The site on molybdopterin converting factor subunit 1 poses a problem of mixed chemistry. It is largely helical and crowded with long, flexible, positively charged side chains, among which lie amides, exposed backbone and a little nonpolar surface. An antibody has to bury some of this surface while replacing the hydrogen bonds that water would otherwise supply.

Target sequence: MKVRILYFARLRETLSIDEETIELPERTTVETLLGILKNRHQALRRLRFLVAVNAEYASPNRGLREGDVIALFPPVSGG

Starting antibody Fv: VH: EVQLQQSGTVLARPGASVKMSCEASGYTSTNVDIHWVKQRPGQGLEWIGAIFIPVGVTSYIQKFKGKAKLTAVTSTTSVYMELSSLTNEDSAVYYCTLNDADYDEEYWGQGTLVTVSA VL: EIVLTQSPVTLSVTPGDSVSLSCRASRDISEVLHWFQQTSHESPRLLIKYASELESGIPSRFSGSGSGTDFTLSINSVETEDFGMYFCQQVLTEPLTFGGGTKLEIK

Structure prediction before any mutation:
């Protein structure tokens, strides 16, 4: 299955990537995807961020589906 | 303690294929991948690609797409790299490394020497 | 593909000297750069993570600095065991790439 990853704000600036597409096995979870991303972009290990799947906050155990859009963005401090 | 054990020296002829192994033990993290690095005699290091262990997702530098193939056995911690259509340029030491994203740690195997000669 | 250029290619010194090795990236890679040492016929050993973080078990005579595109590995008072090859690696994003290496040799 294919999913789209979107990087916002400091994450996009540090990586110099707006988005990427990744082919994943069926039943890949958000947690597993984050592991893949942190190995492909080790800068993500040092950055704080939140994850949304199709504009909803997602638990680590949430299963991904074909065409899902995963957004990574920094937490809003102070507000 | 984390250990990476690689398979032994390979002598091959041009045009053949070779399959080498990397066995990882002693790690407890889930978010690990195995990277492969080439080093020709007296030369620098060249990243080939990686395989993410939990699900077998791979990535390769363009030069090695179609040349190298990474696979993992889901029931063990063994990873394999197959190199096809060997030439003299493939004569090198090939290292596997374990990269642990949970603890931000990296471990290196001892290397596998591949020699390609007629 | 991010290119890393190391200089000098070879550095000849006497034990006790202090040296600096340069790594320059073809684009801003923030601090996401590692340094490796390879002595004899052994596997590379990680010295410095994220430009400046000394790896556990590495002698304090090694240090790293820099961010963006210019990075430096420093060795204060070189010891005989330090002679060998030094490589920088960017791990900002795949494909991961290494510099061409600097050979540290005895004068």

Numbering runs sequentially along each chain, not by an antibody convention. Every structure and outcome here comes from prediction, and no binding has been measured.

At the start, heavy-chain CDR-H2 covers target Pro25, Thr32, Gly35 and Ile36. Light-chain CDR-L3 runs along target Arg40 to Gln42, while heavy-chain Asp104 and light-chain Glu53 pair with target Arg45 and Arg46, respectively. This design is the first baseline, and any variant that improves on the baseline replaces it.

Heavy-chain A101W with light-chain L92Q gives a large predicted loss. In the baseline, Ala101 in CDR-H3 only grazes target Lys38, Asn39 and Arg45, and Leu92 in CDR-L3 rests on target Thr14. The variant cannot be placed on the target with confidence, so there are no new contacts to read. Crowding by the indole and loss of the leucine's packing are both possible causes.

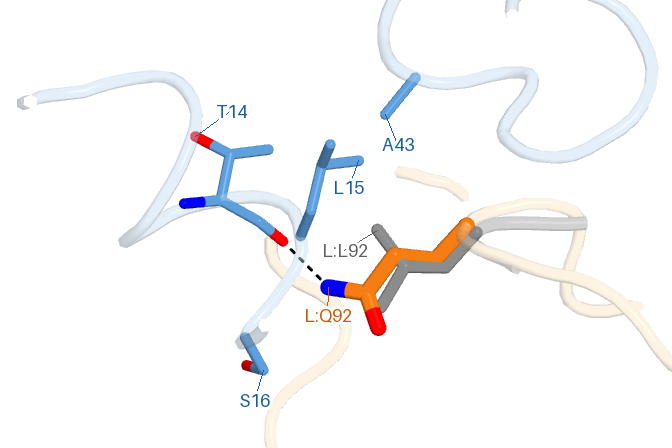
Light-chain L92Q near target Thr14, Leu15, Ser16 and Ala43, with the old side chain in gray, the new one in orange and target residues in blue. The close-ups each come from a single predicted structure, whose polar contacts are dashed; a bond that most other predictions lack is treated as absent in the text.

Light-chain R27F produces a predicted loss. Arg27 in CDR-L1 hydrogen-bonds to target Ser16, whereas phenylalanine can only lie against it. Light-chain Leu92 also leaves target Thr14, and new hydrogen bonds to target His41 and Gln42 evidently do not compensate. This edge of the site seems to prefer a long hydrogen-bond donor.

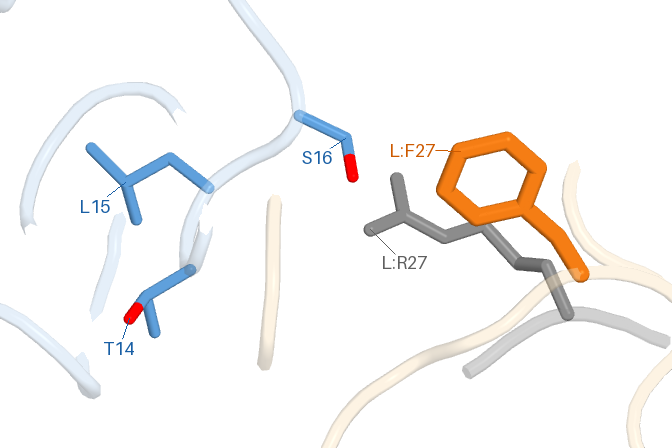
Light-chain R27F beside target Thr14, Leu15 and Ser16.

Pairing heavy-chain D33Q with light-chain R27H leads to a predicted loss. Gln33 in CDR-H1 lies against target Asn39 as the aspartate does, but His27 has no lasting hold on the target, and heavy-chain Asn31 slips off target Gly35. Histidine may be too short to reach target Ser16, though the two changes cannot be separated.

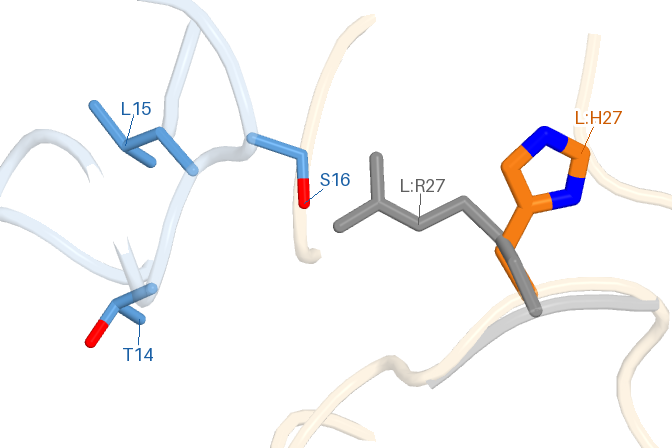
Light-chain R27H with target Thr14, Leu15 and Ser16.

Heavy-chain F52Y with light-chain V32F brings a predicted gain, and both enter the baseline. Tyr52 in CDR-H2 keeps the ring's contact with target Gly35 and Ile36 and extends it to Asn39. Phe32 in CDR-L1 reaches beyond target Ala43, the valine's partner, to Arg46. Heavy-chain Ala101 also settles against target Arg45, and light-chain Thr93 against His41. Broader coverage plausibly explains the gain, since aromatic faces suit both small helix residues and arginine, but the credit belongs to the pair.

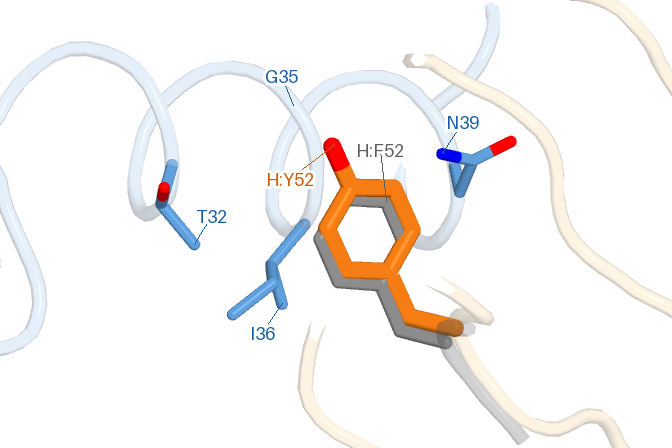
Heavy-chain F52Y beside target Thr32, Gly35, Ile36 and Asn39.

For light-chain E94Q/L96Y the outcome is a predicted gain, and both CDR-L3 changes are carried forward. Gln94 retains the glutamate's backbone pairing and packing with target Arg40 and adds a hydrogen bond to the backbone of Asn39. Where Leu96 scarcely reaches the target, Tyr96 lies against Gln42 and hydrogen-bonds to the backbone of Asn39, Arg40 and Gln42. Both new side chains can donate hydrogen bonds, which probably suits the carbonyls exposed at this helix end.

The surroundings adjust too. Heavy-chain Asp33 pairs with target Arg45, heavy-chain Asp104 switches to Arg46, and light-chain Phe32 reaches Thr14, while light-chain Val91 gives up its backbone bond to Gln42.

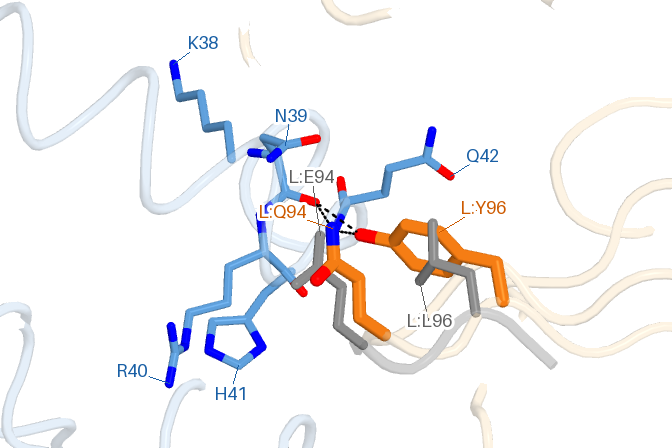
Light-chain E94Q/L96Y along target Lys38, Asn39, Arg40, His41 and Gln42.

A large predicted loss follows light-chain Y50I/V91Y. Ile50 in CDR-L2 still meets target Arg46, and Tyr91 in CDR-L3 still meets Gln42, so the direct contacts explain little. Elsewhere, heavy-chain Asp33 and Ala101 lose target Arg45, and light-chain Arg27 loses the backbone of Thr14. Extra bulk at 91 may shift the pose, or isoleucine may be a poor substitute for a ring against arginine.

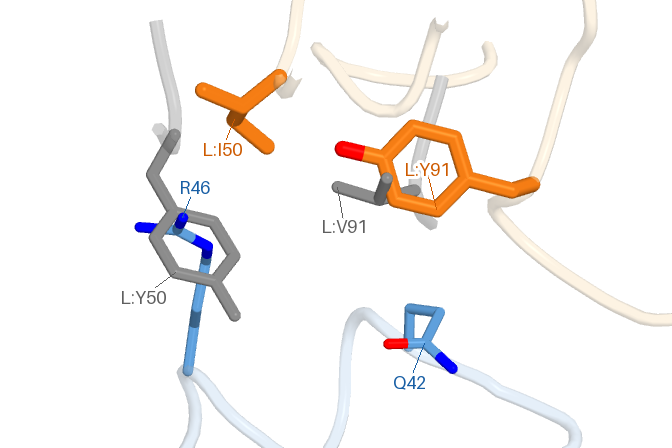
Light-chain Y50I/V91Y with target Gln42 and Arg46.

Heavy-chain A101Q alone yields a predicted gain and joins the baseline. Alanine merely touches target Arg45, while glutamine lies against Gly35 and hydrogen-bonds to its backbone. Glycine leaves the helix backbone accessible, and a slender side chain ending in an amide appears well suited to reach it.

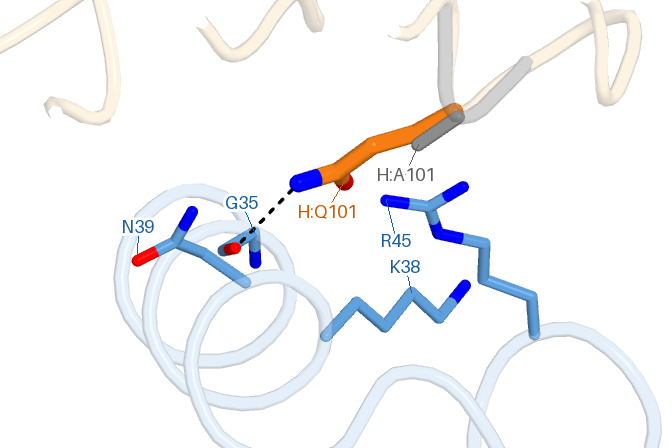
Heavy-chain A101Q among target Gly35, Lys38, Asn39 and Arg45.

Light-chain V91A/T93V results in a predicted loss. Ala91 stays against target Gln42 and gains a backbone bond to Ala43. Val93, however, only rests on target His41, where threonine hydrogen-bonds to both that residue and the backbone of Arg40. The salt bridge from heavy-chain Asp33 to target Arg45 also goes. The missing hydroxyl is a likely contributor, though this pair does not isolate it.

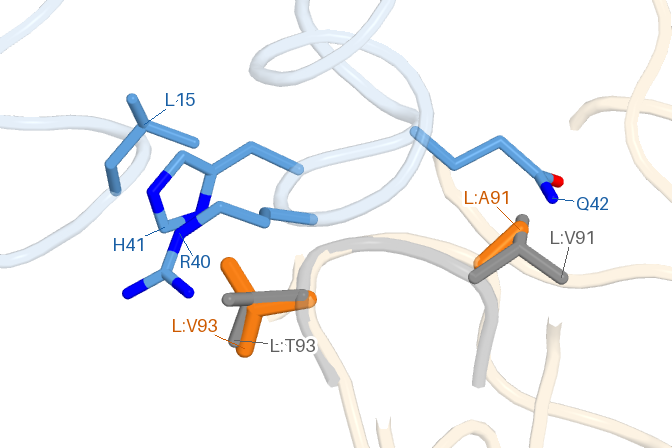
Light-chain V91A/T93V near target Leu15, Arg40, His41 and Gln42.

Reverting the heavy chain with Y52F leaves the prediction essentially unchanged, and tyrosine stays. Phenylalanine covers the same target residues, Gly35, Ile36 and Asn39, so the hydroxyl looks dispensable. This hints that light-chain V32F supplied the earlier paired gain, although the background has since changed.

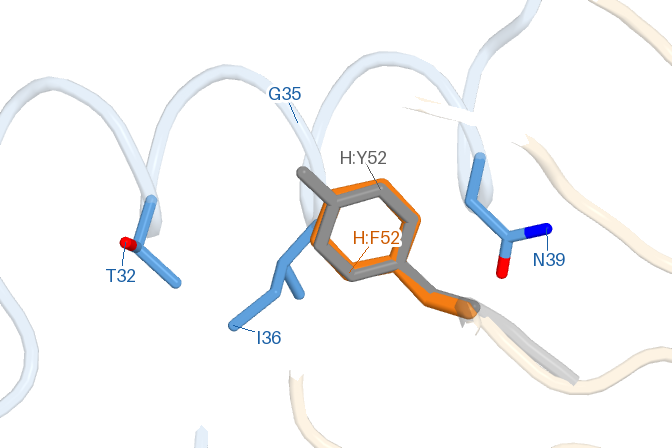
Heavy-chain Y52F beside target Thr32, Gly35, Ile36 and Asn39.

With heavy-chain D33A and light-chain Y50R, the design takes a predicted loss. Ala33 gives up the hydrogen bond to target Asn39 and the salt bridge to Arg45. Arg50 still lies against target Arg46 but now sets positive charge beside positive charge, and heavy-chain Asp104 loses its salt bridge there. Heavy-chain Gln101 also trades packing on target Gly35 for a bond to Arg45. Repulsion is a reasonable explanation, but either change could contribute.

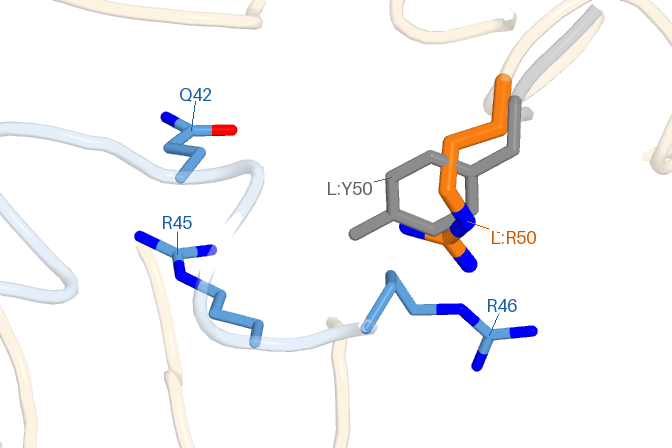
Light-chain Y50R with target Gln42, Arg45 and Arg46.

Heavy-chain Y52L/Q101T causes a large predicted loss. Leu52 keeps target Gly35 and Ile36 but not Asn39, and Thr101 loses its hold on Gly35, only brushing Arg45. Heavy-chain Val55 also comes away from target Ile36. Together, the smaller side chains seem to leave this helix face poorly covered.

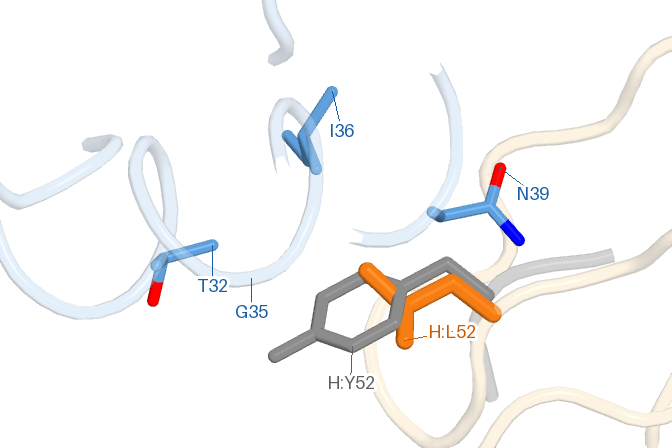
Heavy-chain Y52L near target Thr32, Gly35, Ile36 and Asn39.

On its own, heavy-chain Q101D gives a predicted loss. Aspartate lies against target Lys38 and Arg45 and forms a salt bridge with the latter, but it abandons Gly35. It is shorter than glutamine and cannot donate to a backbone carbonyl. Even on this basic surface, an added charge pair appears to be worth less than the glutamine's fit.

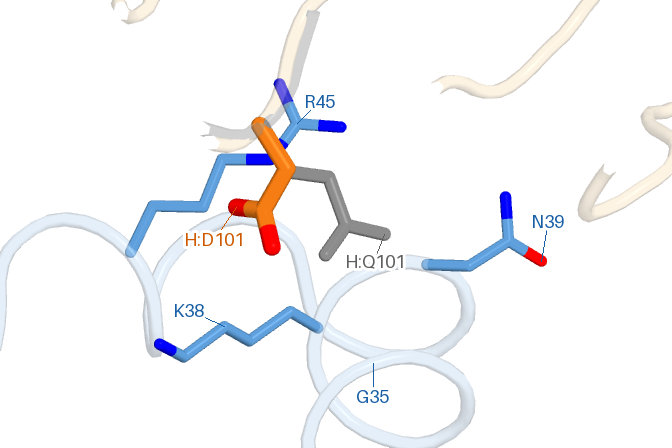
Heavy-chain Q101D among target Gly35, Lys38, Asn39 and Arg45.

Light-chain T93V by itself registers a predicted loss. Valine has nearly the shape of threonine and remains against target His41, but the hydrogen bonds to His41 and the Arg40 backbone disappear. With no other contacts altered, this is good evidence that the hydroxyl matters.

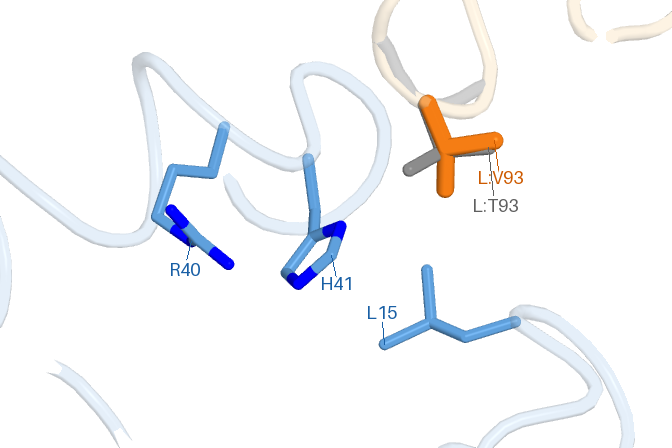
Light-chain T93V beside target Leu15, Arg40 and His41.

Heavy-chain D33V makes no appreciable difference to the prediction, and aspartate stays. Valine still lies against target Asn39 but loses the polar links to it and to Arg45. Heavy-chain Asn99 and Gln101 take up hydrogen bonds to Arg45, and Gln101 also bonds to the Asn39 backbone. This may offset those losses and others at target Gly35 and Arg46. The charge at 33 therefore looks replaceable.

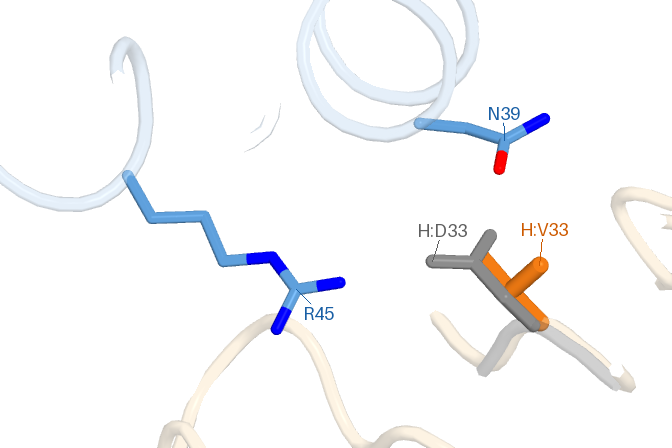
Heavy-chain D33V with target Asn39 and Arg45.

Combining heavy-chain Q101Y with light-chain Q94L ends in a large predicted loss. Tyr101 leaves target Gly35 to lie against Lys38, Asn39 and Arg45, bonding to the Asn39 backbone. Leu94 keeps its contacts with target Arg40 but cannot make the glutamine's hydrogen bonds to Asn39. Heavy-chain Asp33 and Val55 also lose packing on target Asn39 and Pro25, respectively. The ring may displace its neighbours, but the lost light-chain amide could matter as much.

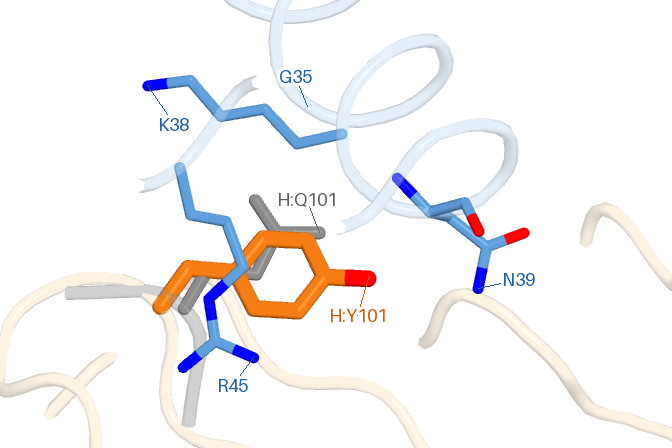
Heavy-chain Q101Y among target Gly35, Lys38, Asn39 and Arg45.

The best design carries heavy-chain F52Y/A101Q and light-chain V32F/E94Q/L96Y. It shows a large predicted gain over the start, and its interface is modelled with confidence.

Final antibody Fv: VH: EVQLQQSGTVLARPGASVKMSCEASGYTSTNVDIHWVKQRPGQGLEWIGAIYIPVGVTSYIQKFKGKAKLTAVTSTTSVYMELSSLTNEDSAVYYCTLNDQDYDEEYWGQGTLVTVSA VL: EIVLTQSPVTLSVTPGDSVSLSCRASRDISEFLHWFQQTSHESPRLLIKYASELESGIPSRFSGSGSGTDFTLSINSVETEDFGMYFCQQVLTQPYTFGGGTKLEIK

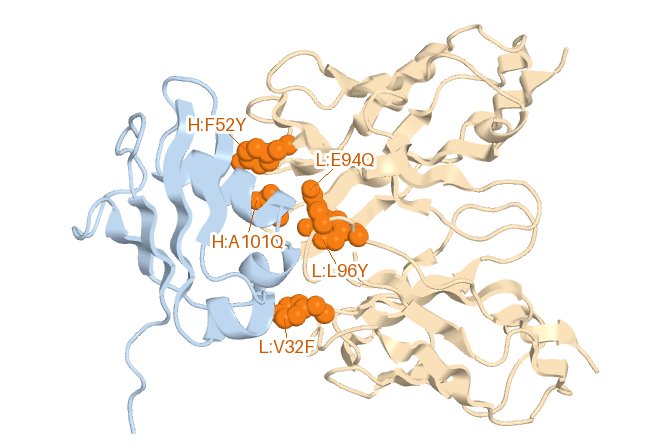
The whole final complex, with the target in pale blue, the binder in pale orange and side chains that differ from the start as orange spheres.

For this target, the predictions favor hydrogen bonds to exposed backbone, flanked by aromatic packing. The clearest preferences are glutamine at heavy-chain 101, reaching target Gly35, and threonine at light-chain 93, bonding to Arg40 and His41. Light-chain Gln94 and Tyr96 are favored as a pair along target Asn39 to Gln42, and light-chain Arg27 supplies a long donor at Thr14 to Ser16.

The favored packing uses either tyrosine or phenylalanine at heavy-chain 52, beside Val55 and Val57, over the patch around target Ile36. Light-chain Phe32 and Tyr50 set rings against target Arg46, though neither is tested alone. Heavy-chain Asp104 and light-chain Glu53 provide countercharge there, while heavy-chain 33 accepts valine as readily as aspartate.

The predictions discourage removing the donors at light-chain 27 and 93, or trading the heavy-chain 101 amide for a salt bridge. On the weaker evidence of paired changes, they also argue against large rings at heavy-chain 101 or light-chain 91, nonpolar replacement of light-chain Gln94, and positive charge facing target Arg46.